# Fitting a minibinder to phosphoglycerate mutase

This site on an alphaproteobacterial phosphoglycerate mutase poses a problem of mixed chemistry. Aromatic and aliphatic side chains lie close to charged groups and exposed loop backbone. Covering nonpolar surface is generally favorable, but every polar group buried along with it gives up water and needs a new partner.

Target sequence: MLETRWYFIRHAPVDNPEGRIYGASNPPANVSDLRSFEILAQRLPVNAVSVTSHLLRTHQTLESIENSGLKIKKPVIDKRLGEQDFGDWAGKTYDEAQKLFGESYNQFWLAPVSEKPPNGESFLEVLERVQTCVRELTLKFKGEDIICVAHGGPIRAALALALGLNGDQAMSFSIDNLSTTVIDYIHPENGFHGGWRVRGTNLPSV

Starting minibinder, 71 residues: RKRREPTPSNQAIIDATKRIARRFFSRLGFRDEGAIREFLDELDYRLSQDKEVDDLDVQFVASLARELALA

Nothing here is measured in a lab: structures and outcomes alike are computed predictions.

The binder meets the target with helix 1, helix 3 and the loop leading into helix 3. Each variant is made from the incumbent, the best design so far, and compared with it. Every swap is in the binder.

## The contact faces of helices 1 and 3

The first variant pairs S9→N with R19→Y, both in helix 1. S9 hydrogen-bonds to the backbone of target N16 and rests against that residue and P17, while the binder's R19 forms a salt bridge with target D95. With these swaps, binding is predicted to deteriorate, so the starting design remains the incumbent. The variant cannot be placed on the target with confidence, which leaves no new contacts to read. Losing the charge pair may hurt, as may a longer side chain beside the target's loop, but the two cannot be separated.

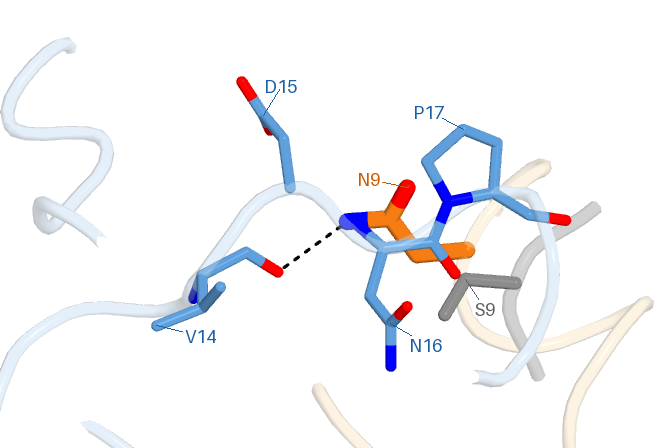
S9→N beside target V14, D15, N16 and P17, with the old side chain in gray, the new one in orange and target residues in blue. Only one of the repeated predictions is pictured each time, with dashes for its possible hydrogen bonds; the text counts only contacts that most of the models share.

In helix 3, D55→A comes together with Q59→M. D55 lies against target F86 and hydrogen-bonds to Y94. The binder's Q59 hydrogen-bonds to target Q84 and touches F108, W109 and P112. Relative to the incumbent, the pair is predicted to be highly beneficial for binding, and both swaps are carried forward.

A55 still touches target F86 and bonds to Y94 through its own backbone. M59 gives up the hydrogen bond but reaches a broader pocket, formed by target F86, F108, W109, P112, F123 and M171. Elsewhere, binder I13 gains contact with target Y94 and binder K51 pairs with target D33, while some helix 1 contacts lapse. A flexible, nonpolar methionine plausibly suits this pocket better than an amide, and alanine may avoid the cost of stripping water from a carboxylate. Neither swap can take the credit alone.

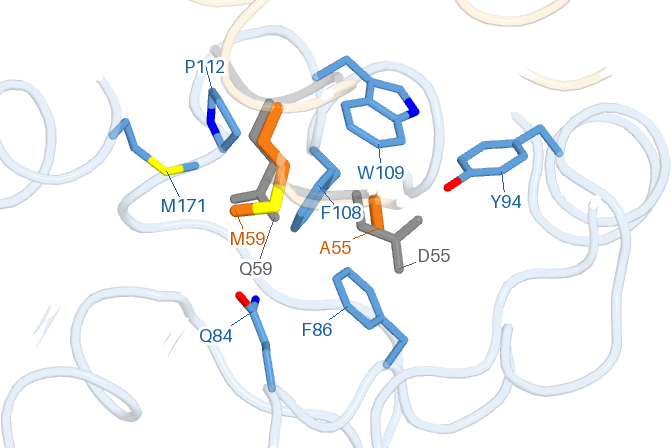
Q59→M and D55→A among target Q84, F86, Y94, F108, W109, P112 and M171.

F24→V changes a helix 1 residue whose ring touches target L110 in the incumbent. I read the prediction as a large gain for binding, and V24 is kept. The valine contacts both W109 and L110 of the target, and binder L28 now reaches L110 too. The smaller side chain probably lets this end of the helix settle more snugly against the nonpolar patch.

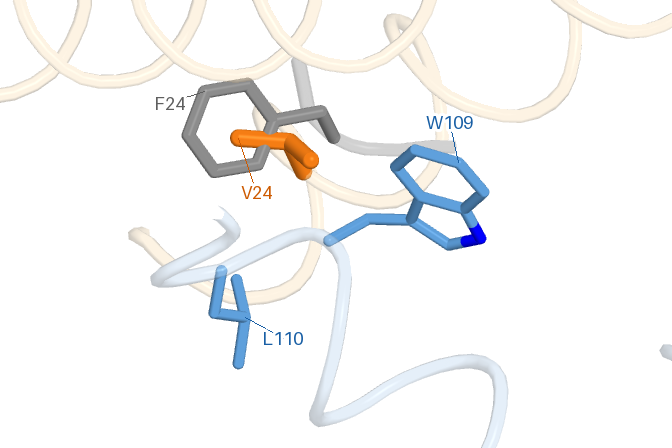
F24→V next to target W109 and L110.

The next variant combines I20→Q in helix 1 with F60→Y in helix 3. I20 sits against target Y105 and W109, and F60 against target M171 and S172. Predicted affinity is lower than the incumbent's, so both swaps are dropped. Y60 keeps the same partners, but Q20 retains only W109, and binder A16 loses touch with target Y94. A polar amide on an aromatic surface is a reasonable suspect, though the tyrosine's hydroxyl could also contribute.

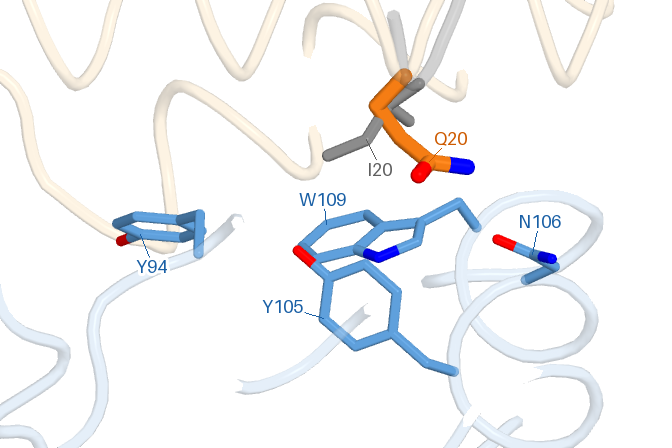
I20→Q near target Y94, Y105, N106 and W109.

## Helix 2 and the start of helix 1

R37→E reverses a charge in helix 2, where the arginine makes no lasting contact with the target. The modeled complex suggests that binding is essentially unchanged, and the incumbent stays. The glutamate finds no steady partner either, which probably explains the indifference.

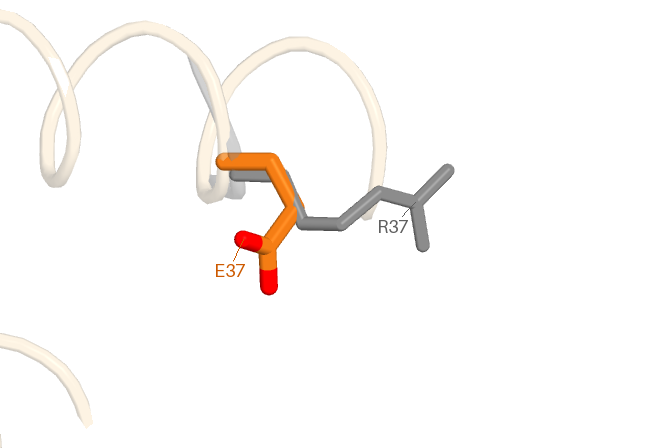
R37→E, with no target residue near enough to be drawn.

S9→G removes the side chain from a residue that hydrogen-bonds to the backbone of target N16 and touches P17. Following this swap, the target is expected to be bound better, and G9 joins the incumbent. The glycine makes a backbone-to-backbone hydrogen bond with target P17. Having no side chain may let the two main chains approach closely. That would also fit the poorer result with asparagine here, although that variant carries a second swap.

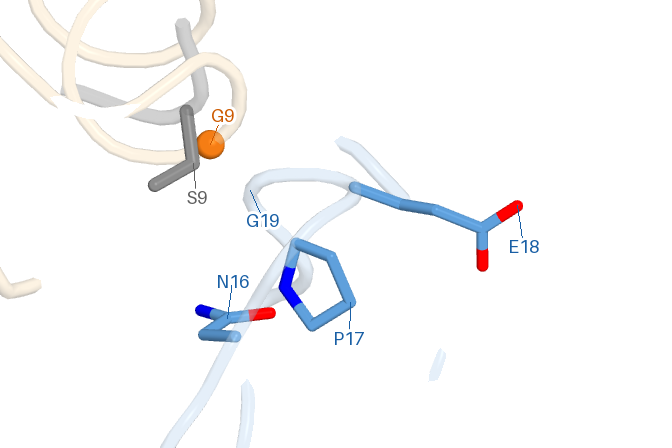
S9→G alongside target N16, P17, E18 and G19.

## The binder's loop and the helical positions around the site

R23→K in helix 1 is paired with E52→Y in the loop. R23 touches and hydrogen-bonds to target N106. The binder's E52 forms a salt bridge with target R10, rests on P13 and Y22, and hydrogen-bonds to Y22, N177 and the backbone of V14. With both swaps, predicted binding holds steady, and the incumbent is retained.

K23 still touches target N106, but Y52 keeps only target P13, and binder K51 loses its salt bridge. Two like-charge pairings also disappear, binder D50 with target D176 and binder D54 with target E83. Relief of repulsion may offset the lost bonds, or those bonds may be worth little more than the ones water would supply.

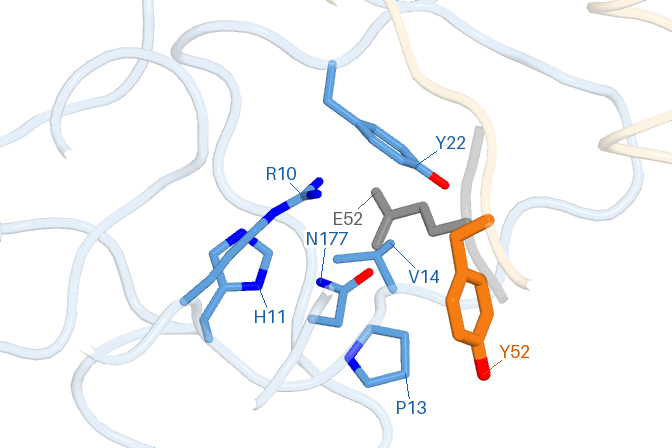
E52→Y amid target R10, H11, P13, V14, Y22 and N177.

I20→F puts a ring at a helix 1 position that now contacts target W109. The prediction is that this is detrimental to binding, so isoleucine stays. F20 still meets W109, but binder A16 parts from target Y94, and binder R23 shifts toward target Q98. The bulkier side chain may nudge the helix out of place. The glutamine variant loses the same A16 contact, suggesting that isoleucine's shape matters as well as its nonpolar character.

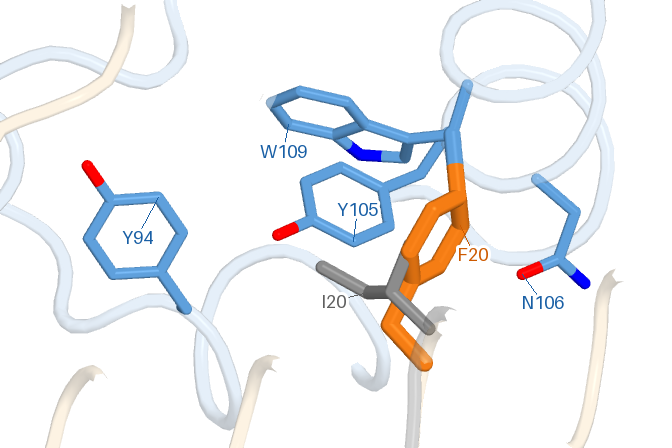
I20→F with target Y94, Y105, N106 and W109.

In the loop, K51→H replaces a lysine that forms a salt bridge with target D33. As I read the prediction, this is a non-event for binding, and the swap is not kept. The histidine only grazes target N177. The salt bridge apparently adds little, as is common for charge pairs that water can reach.

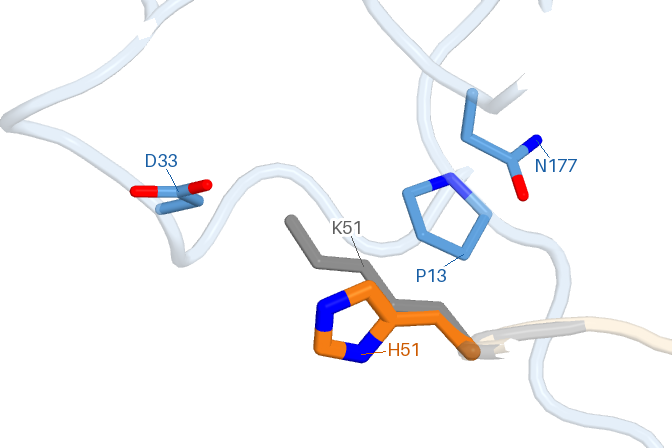
K51→H near target P13, D33 and N177.

A55→G removes a methyl group early in helix 3, where alanine touches target F86 and its backbone bonds to target Y94. Computed affinity is similar to the incumbent's, and alanine remains. Glycine loses the F86 contact but preserves the backbone hydrogen bond, so the methyl group seems dispensable.

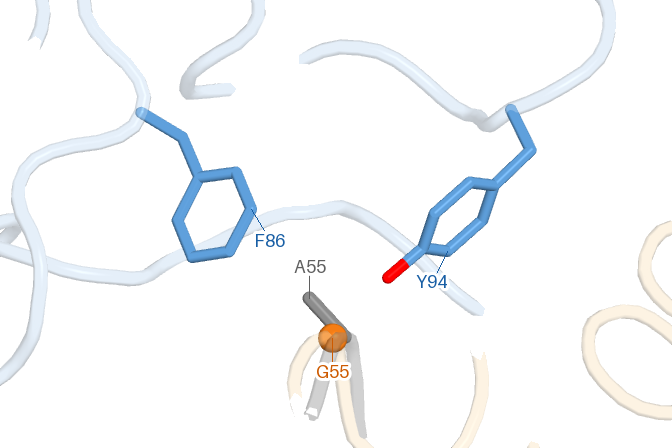
A55→G beside target F86 and Y94.

E52→N shortens and neutralizes the loop glutamate that engages target R10, P13, V14, Y22 and N177. The modeled complex suggests no real change in binding, so the incumbent stands. The asparagine keeps only a hydrogen bond to target N177, and the bridge from binder K51 to target D33 is again lost. Together with the tyrosine variant, this implies that an elaborate polar network can contribute little on balance.

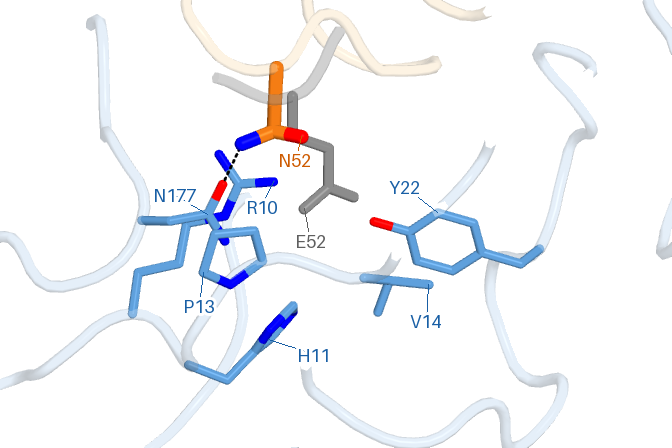
E52→N among target R10, H11, P13, V14, Y22 and N177.

## Along helix 3

S63→H enlarges a residue that only brushes target P112 and D168. After this swap, the target is expected to be bound about as well as before, and serine is retained. The histidine lies against target D168, but this added contact, probably at the rim of the interface, brings no evident benefit.

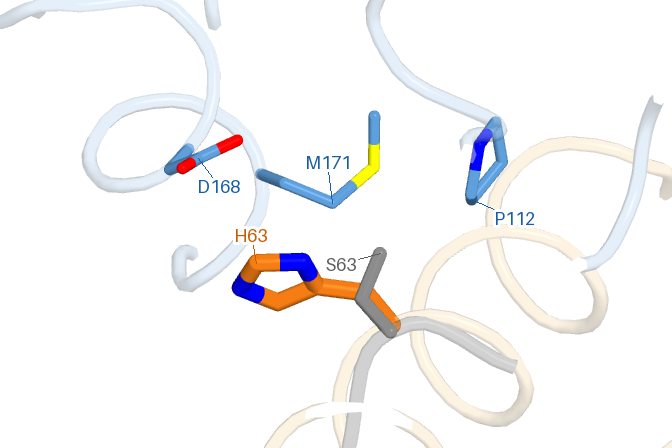
S63→H near target P112, D168 and M171.

A55→T puts a branched, hydroxyl-bearing side chain where alanine meets target F86 and Y94. Predicted binding holds level, leaving the incumbent in place. Threonine likewise touches F86 and hydrogen-bonds to Y94. Since glycine, alanine and threonine fare alike, the position seems to accept a range of small, uncharged residues.

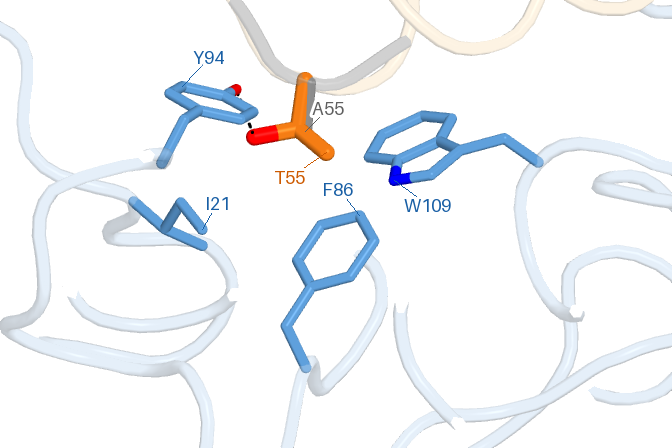
A55→T with target I21, F86, Y94 and W109.

V58→F in helix 3 comes with R23→H in helix 1. V58 nestles against target Y94 and W109, while the binder's R23 touches and hydrogen-bonds to target N106. The pair is predicted to be harmful to binding, and neither swap is kept. F58 has the same partners as valine, and H23 touches N106 without the hydrogen bond. However, binder V24 loses target W109, and binder L28 loses target L110. The larger ring may push helix 1 away from that patch, although the histidine cannot be ruled out as a cause.

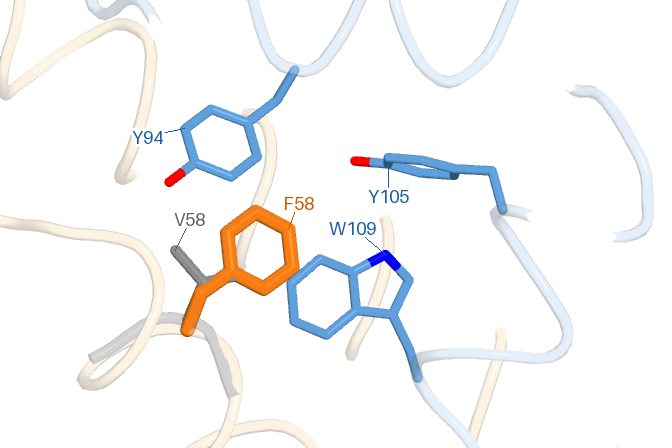
V58→F beside target Y94, Y105 and W109.

L68→K adds a charge late in helix 3, where leucine has no persistent contact with the target. I take the computed result to be neither a gain nor a loss for binding, and leucine stays. The lysine also has no steady partner, consistent with a position outside the interface.

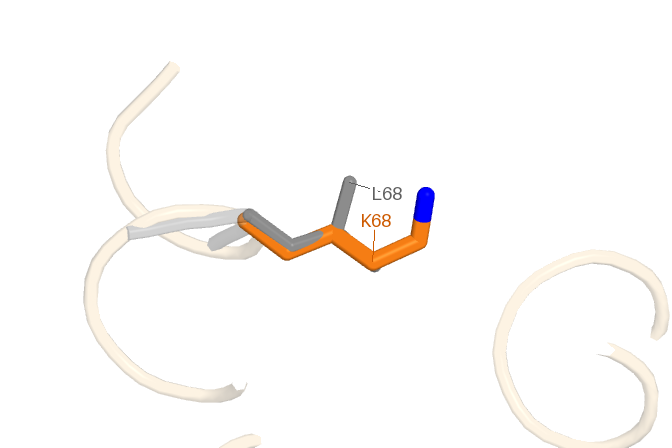
L68→K, with no target residue within drawing range.

F60→H places a smaller, more polar ring where phenylalanine rests on target M171 and S172. Predicted affinity is close to the incumbent's, and the swap is not adopted. Histidine keeps both contacts, so this partly polar surface may not need a strongly hydrophobic partner.

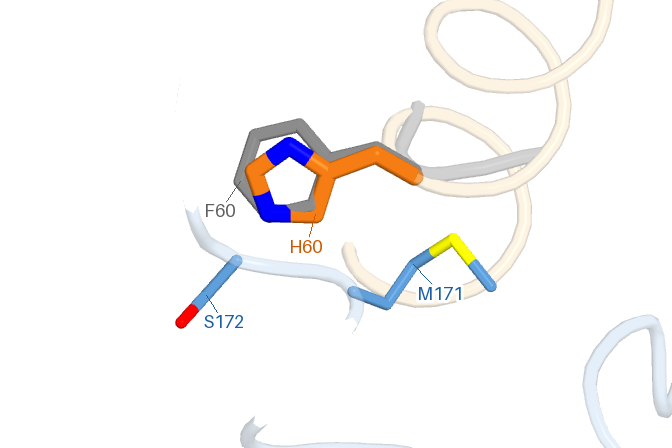
F60→H against target M171 and S172.

## The interface as a whole

The best design of the series carries S9→G, F24→V, D55→A and Q59→M. It is predicted to bind far better than the starting design, and its interface is modeled with confidence.

Its sequence: RKRREPTPGNQAIIDATKRIARRVFSRLGFRDEGAIREFLDELDYRLSQDKEVDALDVMFVASLARELALA

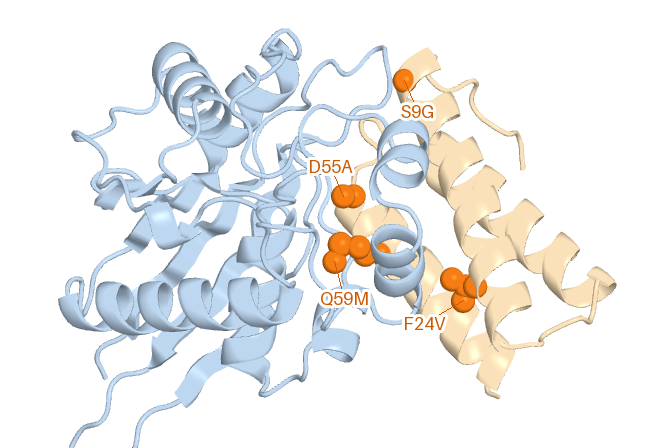
The whole final complex, with the target in pale blue, the binder in pale orange and the side chains that differ from the start as orange spheres.

The predictions favor a binder that covers the target's nonpolar surface around W109 with closely fitting aliphatic side chains. In helix 3, that means methionine at 59 for the pocket lined by target F86, F108, W109, P112, F123 and M171, together with a small, uncharged residue at 55. In helix 1, it means isoleucine at 20, valine at 24 against target W109 and L110, and glycine at 9 to meet the backbone of target P17. Binder V58 and A62 also touch W109, and binder L56 rests on target F123 and M171, though positions 56 and 62 are untested.

The predictions are permissive at binder positions 51, 52 and 63, accept histidine at 60, and are indifferent to the swaps at 37 and 68. They disfavor phenylalanine at 20 or 24. Paired swaps give less certain warnings against glutamine at 20, phenylalanine at 58, asparagine at 9 and giving up the salt bridge from binder R19 to target D95. Near target W109, the predictions favor nonpolar side chains of moderate size over added bulk.